Student: Which surface of the target, rice autophagy-related protein 8D, does this nanobody cover? Here are the sequences.

Target: MKPRPFKEEFTLEERAKESAAMIASYPDRIPVIVEKFSRSNLPEMEKRKYLVPCNMPVGQFIFILRSRLHLSPGTALFVFVNNTLPQTAQLMGSVYESYKDEGDGFLYLCYSSEKTFG

Starting binder: EVQLVESGGGVVQPGRSLRLSCAASGFTISDYNMHWVRQAPGKGLEWIGYIGSDGYLDYNPSLKSLVTISRDDSTNTLYLQMNSLRAEDTAIYYCAKETGTESGDIIVEPGFYWGKGTLVTVSS

A model of the two together, with the target as the first chain:
Amino acid sequence: MKPRPFKEEFTLEERAKESAAMIASYPDRIPVIVEKFSRSNLPEMEKRKYLVPCNMPVGQFIFILRSRLHLSPGTALFVFVNNTLPQTAQLMGSVYESYKDEGDGFLYLCYSSEKTFG
Amino acid sequence: EVQLVESGGGVVQPGRSLRLSCAASGFTISDYNMHWVRQAPGKGLEWIGYIGSDGYLDYNPSLKSLVTISRDDSTNTLYLQMNSLRAEDTAIYYCAKETGTESGDIIVEPGFYWGKGTLVTVSS
Repeated sequence: MKPRPFKEEFTLEERAKESAAMIASYPDRIPVIVEKFSRSNLPEMEKRKYLVPCNMPVGQFIFILRSRLHLSPGTALFVFVNNTLPQTAQLMGSVYESYKDEGDGFLYLCYSSEKTFG
Repeated sequence: EVQLVESGGGVVQPGRSLRLSCAASGFTISDYNMHWVRQAPGKGLEWIGYIGSDGYLDYNPSLKSLVTISRDDSTNTLYLQMNSLRAEDTAIYYCAKETGTESGDIIVEPGFYWGKGTLVTVSS
């Protein structure tokens, strides 16, 4: 059974309260939701909610996501924000400011085995 | 105190093999995900692969045929075997301990504790 998308499982008010609480508790960190592209054959993420240092490069966060997915060796992993591949040298804090959901305050990342998001 | 000390780097001719070591102290490496990552001059970090606390191995698909990661739990040492080295493999090679804690359903402060690196230069 696949987990429901975070936005479907929780109301806007619940999500906004949670992101605000996370930010208040951990300055210089950003709240991130990581979910599988629904049509991808990749495993579901066991834990989808992350509190990430602002100064972490995107590429380093992707290394961590790969290890947490327990992928078959050699499996391709692509991580998207807003249907785009972020630059791996870009900082997670910069991605957050550019792409956070203005309604709930979370940054949403999606992962897939294919380079094209669709 | 956590320490990671890489060794085995140096100048090597193309086509040769090289084994890098990462001696860990202050923690038991078999309890953590351990990674190898490299940075070529003027380039960003390139992930090589990892060995999980459960012994699971995964590699960068572009490097999979050229590298092997292993560890020796009795000496608390992580290894990277590299074969058929090319000029583009010139880089600083780092081992890294994966960090972060679980607080309920949240992973807090995912990150790495990095070794100091060892330089590998592939040159004729």

Tutor: It covers an exposed strand edge, the helices flanking it and a loop beyond. The binder's CDR3 pairs with the strand at target K49 and L51, while CDR2 and the framework lie along target Q60 to G74. Numbering is sequential along each chain. Every structure and outcome here is a computed prediction, untested by experiment. Each candidate is compared with the incumbent, the best design so far.

Student: Take Y56H/I106W/E109V/G111N. Binder Y56 touches target H70 and L71, I106 target M22 and K49, and E109 target R29 and L51, while G111 grazes target M56 and I64. Is the set worth keeping?

Tutor: No, predicted binding declines sharply. No reliable pose emerges, so the blame can't be assigned to any one edit.

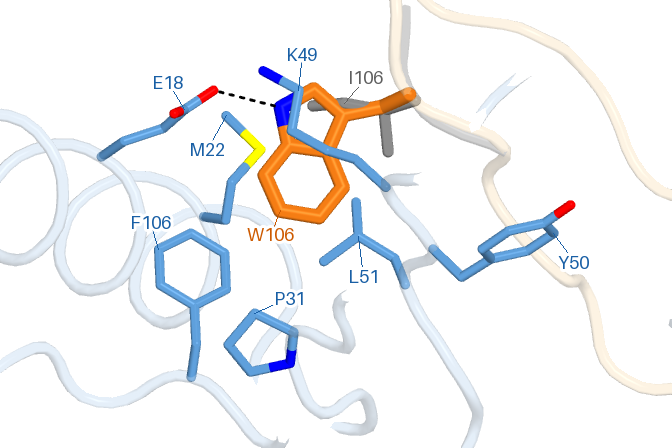
Binder I106W near target E18, M22 and F106, with the old side chain gray, the new one orange and target residues blue. These views use one predicted model apiece and draw its polar contacts as dashes; the text goes by what most predictions agree on, which may be fewer bonds.

Student: Is I106W alone, replacing the isoleucine against target M22 and K49, good or bad news?

Tutor: It's neutral news: predicted binding is about the same, so the start remains the incumbent. The tryptophan hydrogen-bonds to target E18 and also reaches target P31, Y50, L51 and F106, while binder E102 stops packing against target K47. The contacts don't explain why the fuller pocket brings no gain.

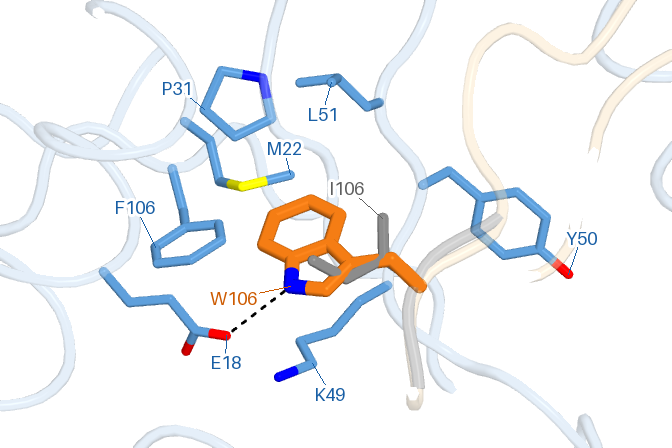
Binder I106W among target E18, M22, P31, K49, L51 and F106.

Student: Does Y56L/D58N/E98M/D105Y strengthen binding? Binder Y56 rests on target H70 and L71, D58 and D105 form salt bridges with target R66 and K49 respectively, and E98 hydrogen-bonds to target S67.

Tutor: No, modelled binding gets much weaker, with no dependable pose. Removing three acidic groups from beside a basic surface may be costly, but the edits aren't separated.

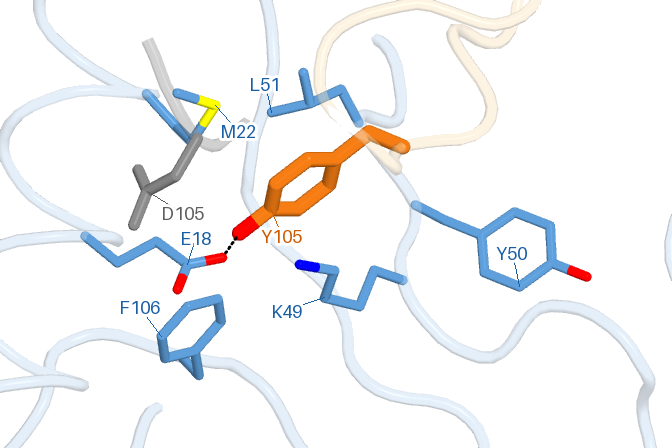
Binder D105Y near target E18 and K49, with the old binder laid onto the new pose.

Student: Binder P110 sits against target V52, F61 and I64. How does binding shift, if at all, with P110S?

Tutor: It shifts far downward in the prediction. Serine hydrogen-bonds to target R29 but leaves that hydrophobic patch, apparently a poor trade in this version of CDR3.

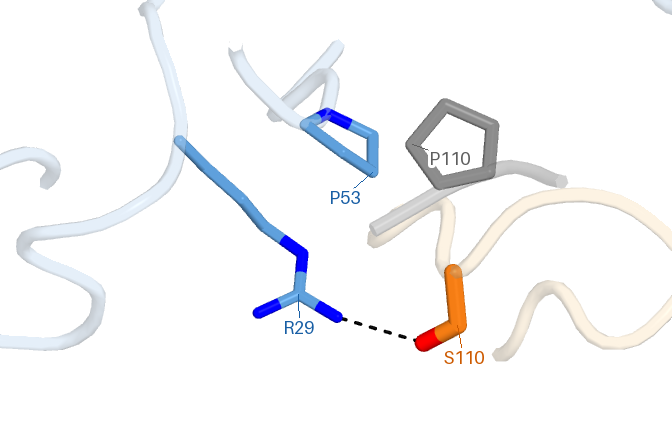
Binder P110S near target R29 and P53, with the old binder laid onto the new pose.

Student: V108K/E109D/P110V/F112L changes that proline too, plus binder V108 on target Y26, E109 on target R29 and L51, and F112 on target Q60, F63 and I64. Would skipping it mean missing a better binder?

Tutor: No, predicted binding declines. Binder K108 hydrogen-bonds to target Y26, and V110 retains hydrophobic packing. However, D109 keeps the salt bridge without the backbone pairing to target L51, and L112 misses target F63. Those losses may outweigh the gains.

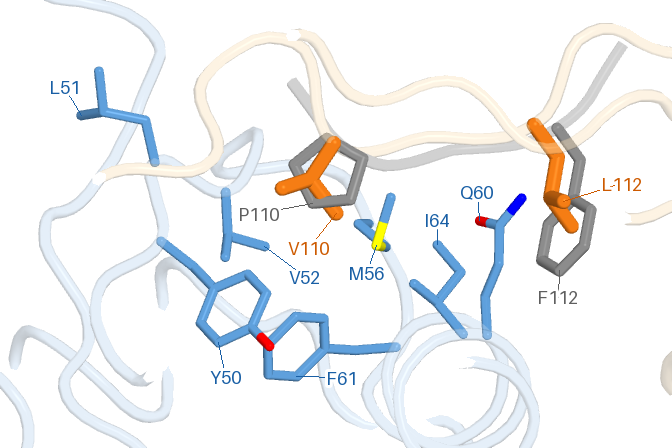
Binder P110V/F112L beside target L51, Q60, F61 and I64.

Student: Would F112I, replacing the ring against target Q60, F63 and I64, be worth adopting?

Tutor: No, computed binding falls steeply, and the pose is uncertain. A shorter, branched side chain probably can't cover this helix face as phenylalanine does.

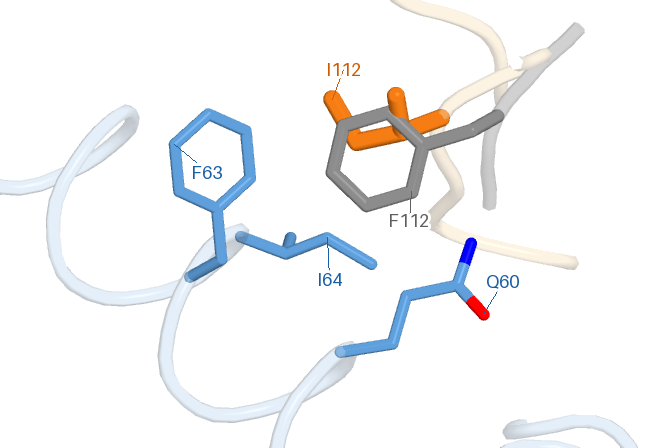
Binder F112I beside target Q60, F63 and I64.

Student: Back to binder I106, on target M22 and K49. What's the news for I106E?

Tutor: Predicted binding suffers badly, and no trustworthy pose remains. The likely cost is putting a charge into a largely hydrophobic pocket, close to the target's acidic E18.

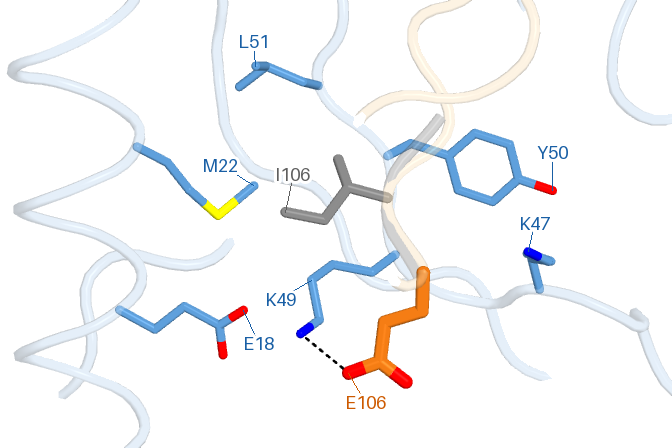
Binder I106E near target E18, M22 and K49.

Student: Binder I107 lies against target K47, Y50 and R68, and its backbone pairs with target K49 and L51. Does I107D strengthen binding?

Tutor: No, it is predicted to get far weaker, with no settled pose. Despite the basic neighbours, the site seems to need nonpolar packing, and aspartate is also a poor strand former.

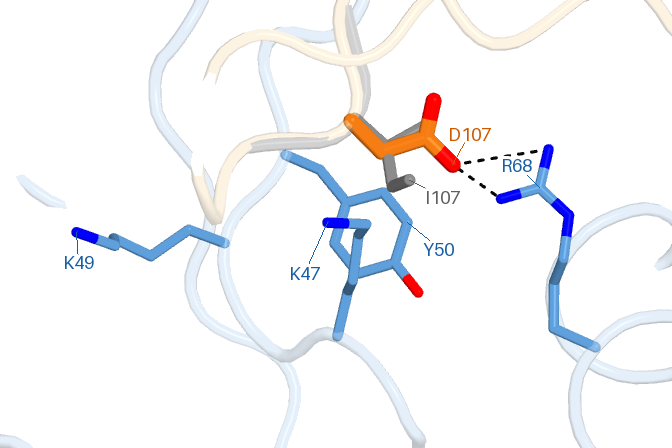
Binder I107D among target K47, K49, Y50 and R68.

Student: In CDR1, binder H35 only brushes target F63 and S67. How does binding shift, if at all, with H35N?

Tutor: Modelled binding shifts sharply downward, and the binder can't be placed with confidence. Such light contacts don't explain that; perhaps the histidine supports the binder's own loops.

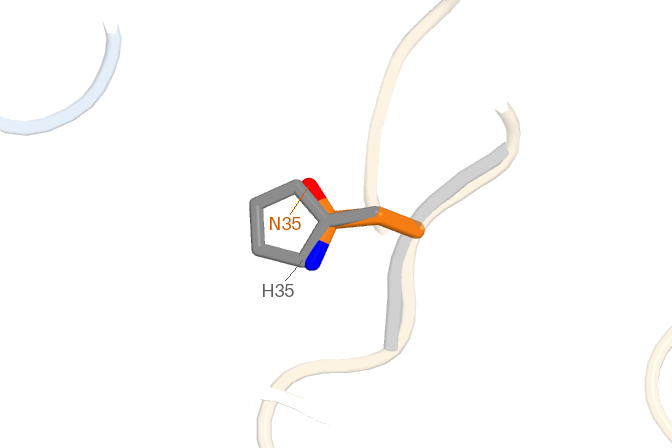
Binder H35N, with the old binder laid onto the new pose and no target residue close enough to draw.

Student: I106W/I107V/E109V/P110S alters the stretch running from target M22 along the strand to R29 and F61. Would dropping this candidate mean missing a better binder?

Tutor: Yes, it is predicted to bind better and becomes the incumbent, with all four edits carried forward. Binder W106 fills the pocket by target E18, V107 preserves the strand pairing, and S110 hydrogen-bonds to target R29. Binder V109 gives up a salt bridge but packs against target V52, P53 and M56. It may replace packing that the proline supplied, making serine tolerable here, though no single edit can claim the gain.

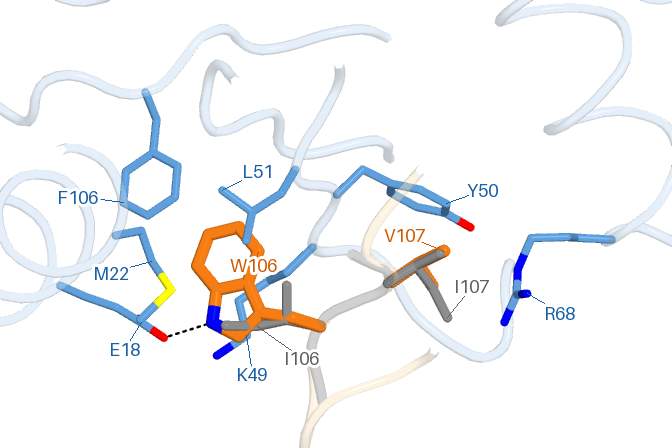
Binder I106W/I107V beside target E18, M22, K49, Y50 and R68.

Student: The binder's own Y50, in CDR2, touches target S67 and hydrogen-bonds to its backbone. Is Y50A worth keeping?

Tutor: Not especially; predicted binding barely changes, and the incumbent stays. Alanine makes no lasting contact, but binder L45 now meets target Q60 and binder Y56 bonds to the backbone of target S72, which may compensate.

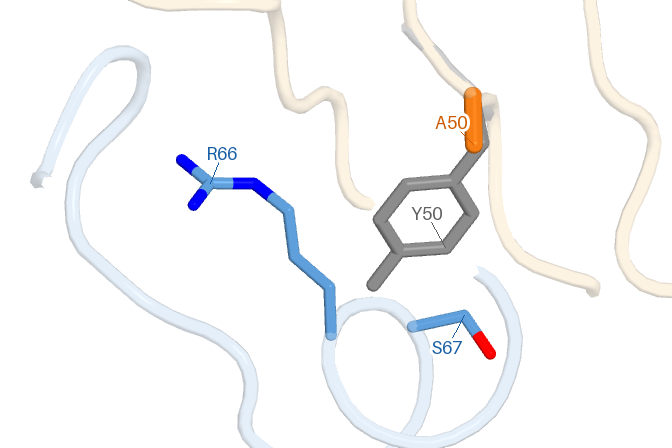
Binder Y50A near target R66 and S67.

Student: Is V109Q good or bad news, with that valine lying on target V52, P53 and M56?

Tutor: Bad news: computed binding suffers. Glutamine keeps the backbone hydrogen bonds but packs against target I64 instead. That suggests valine's compact, nonpolar side chain contributes something beyond the strand pairing.

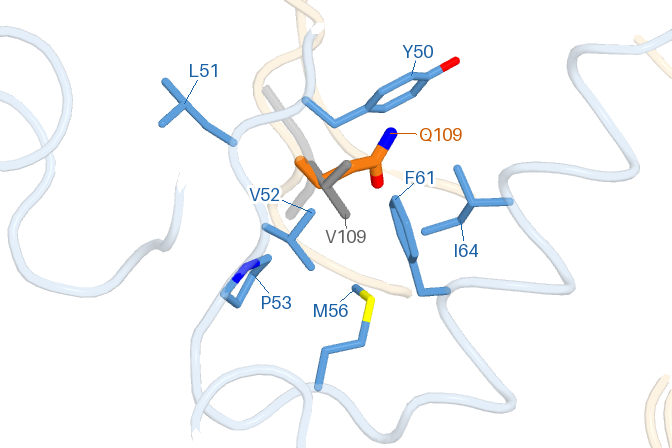
Binder V109Q among target V52, P53, M56 and I64.

Student: Does Y56H/V107I/V109D/F112L strengthen binding? Binder Y56 contacts target H70 and L71, both valines pair with the target strand, and F112 covers target Q60, F63 and I64.

Tutor: No, predicted binding gets much weaker, without a credible pose. Aspartate at a nonpolar patch and the missing phenylalanine ring are both plausible causes, which this candidate can't distinguish.

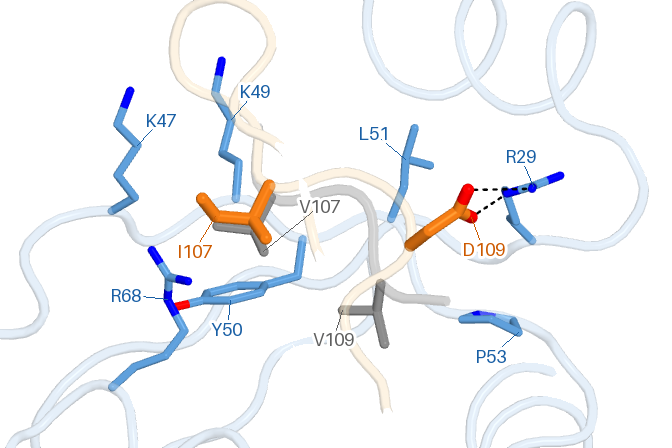
Binder V107I/V109D near target R29, K49, Y50, L51 and P53.

Student: How does binding shift with only F112L, at that same contact with target Q60, F63 and I64?

Tutor: It shifts far downward in the prediction. Leucine holds target Q60, adding a backbone hydrogen bond, but loses F63 and I64. Binder H35 also parts from target F63. As isoleucine fares badly too, the ring's size and shape seem to matter beyond hydrophobicity.

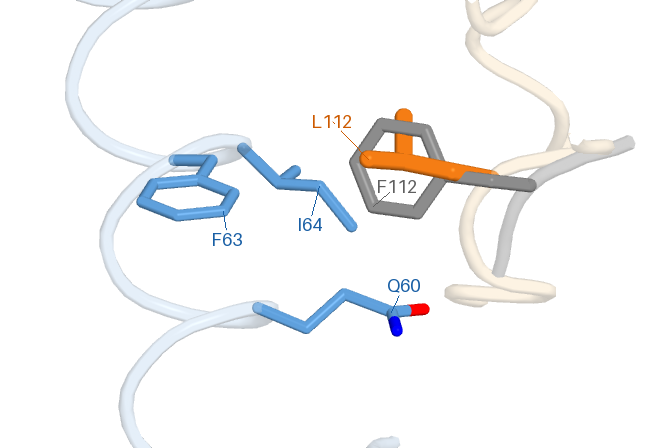
Binder F112L beside target Q60, F63 and I64.

Student: And Y56H alone? The tyrosine packs against target H70 and L71 and bonds to both backbones. Would leaving it out mean missing a better binder?

Tutor: Yes, keep it; it is expected to bind better and joins the incumbent. Histidine retains the packing on target H70 and the bond to the L71 backbone. The contacts don't explain the gain, though a smaller polar ring may suit this loop. A failed combination can evidently hide a useful edit.

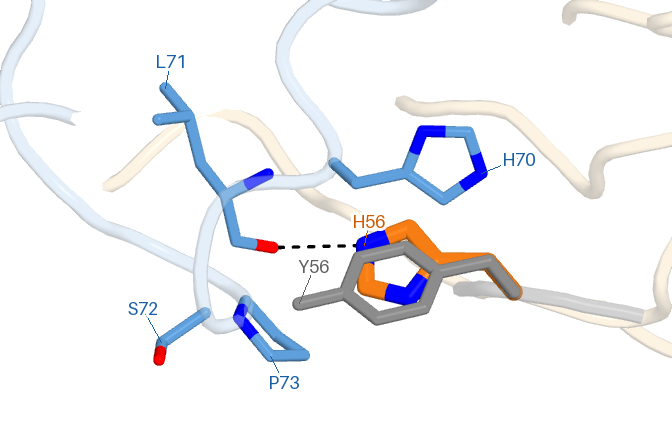
Binder Y56H beside target H70, L71, S72 and P73.

Student: Binder G100, in CDR3, has no stable contact with the target. Would G100V be worth adopting?

Tutor: Yes, predicted binding improves, and the edit is carried forward. Binder V100 and V109 both now touch target I64, although V109 leaves target V52 and binder D58 loses its packing against target R66. Better cover for that isoleucine, or a less flexible loop, could account for the gain.

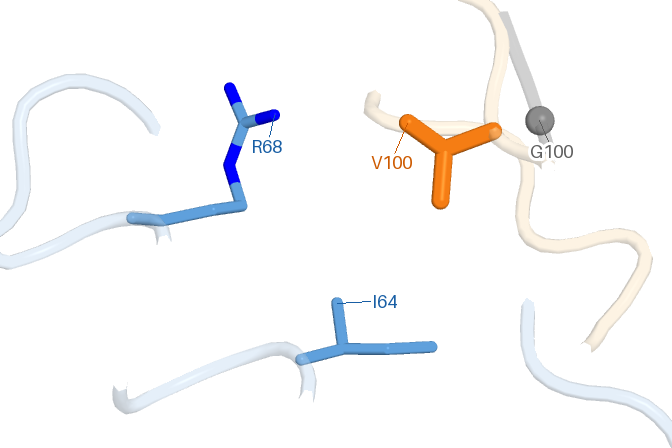
Binder G100V near target I64 and R68.

Student: What's the news for H56I, replacing the histidine that touches target H70 and bonds to target L71?

Tutor: Modelled binding suffers. Isoleucine only skims target H70 and has no side-chain group for hydrogen bonding, and binder D54 loses its own bond to H70. This spot seems to prefer a ring with a polar group.

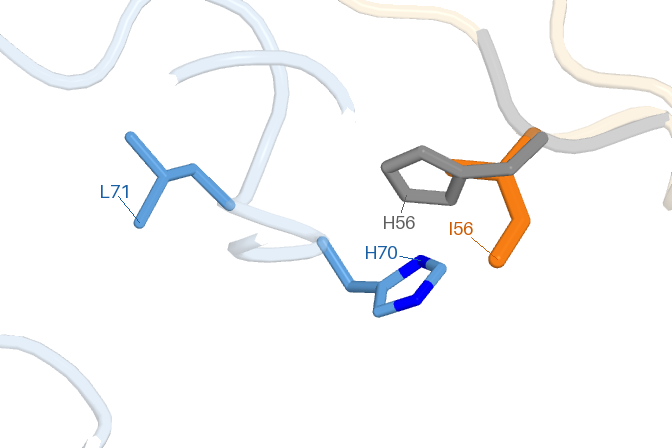
Binder H56I beside target H70 and L71.

Student: In the incumbent, binder D54 hydrogen-bonds to target H70. Does D54Y strengthen binding?

Tutor: No, predicted binding gets weaker. Tyrosine finds no steady partner, and binder H56 loses its bond to the backbone of target L71. The two CDR2 residues probably help position each other.

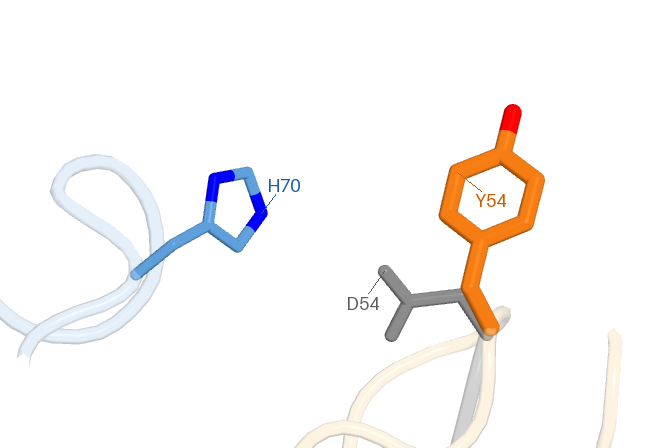
Binder D54Y near target H70.

Student: Which design comes out best overall?

Tutor: The one carrying Y56H/G100V/I106W/I107V/E109V/P110S. It is predicted to bind far better than the start, with a confidently modelled interface.

Final binder: EVQLVESGGGVVQPGRSLRLSCAASGFTISDYNMHWVRQAPGKGLEWIGYIGSDGHLDYNPSLKSLVTISRDDSTNTLYLQMNSLRAEDTAIYYCAKETVTESGDWVVVSGFYWGKGTLVTVSS

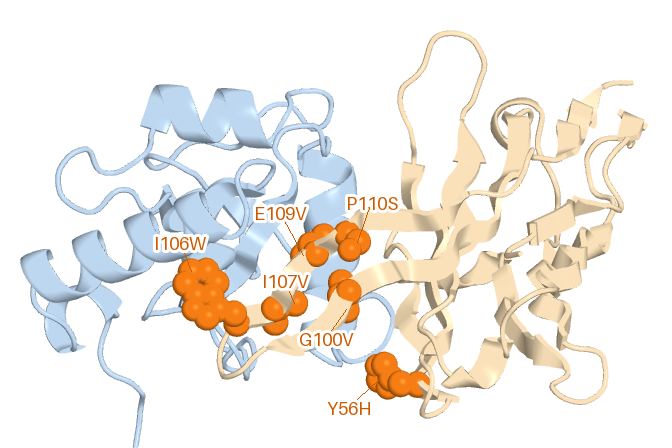
The whole final complex, with the target pale blue, the binder pale orange and side chains that differ from the start as orange spheres.

Student: So what does this target want from a binder?

Tutor: The predictions favor a CDR3 whose backbone pairs with target K49 and L51 and whose side chains there are nonpolar: isoleucine or tryptophan at binder 106, isoleucine or valine at 107, and valine at 109. Serine at 110 is favored only as part of the combined change. Against the target helix, they favor binder F112 over target F63 and I64, with binder H35 retained and valine at 100. At the loop around target H70, they favor the hydrogen-bonding pair of binder D54 and H56, while the binder's Y50 ring appears dispensable.

They argue against acidic residues at binder 106 or 107, glutamine at 109, leucine or isoleucine at 112, asparagine at 35, tyrosine at 54, isoleucine at 56, and P110S on its own.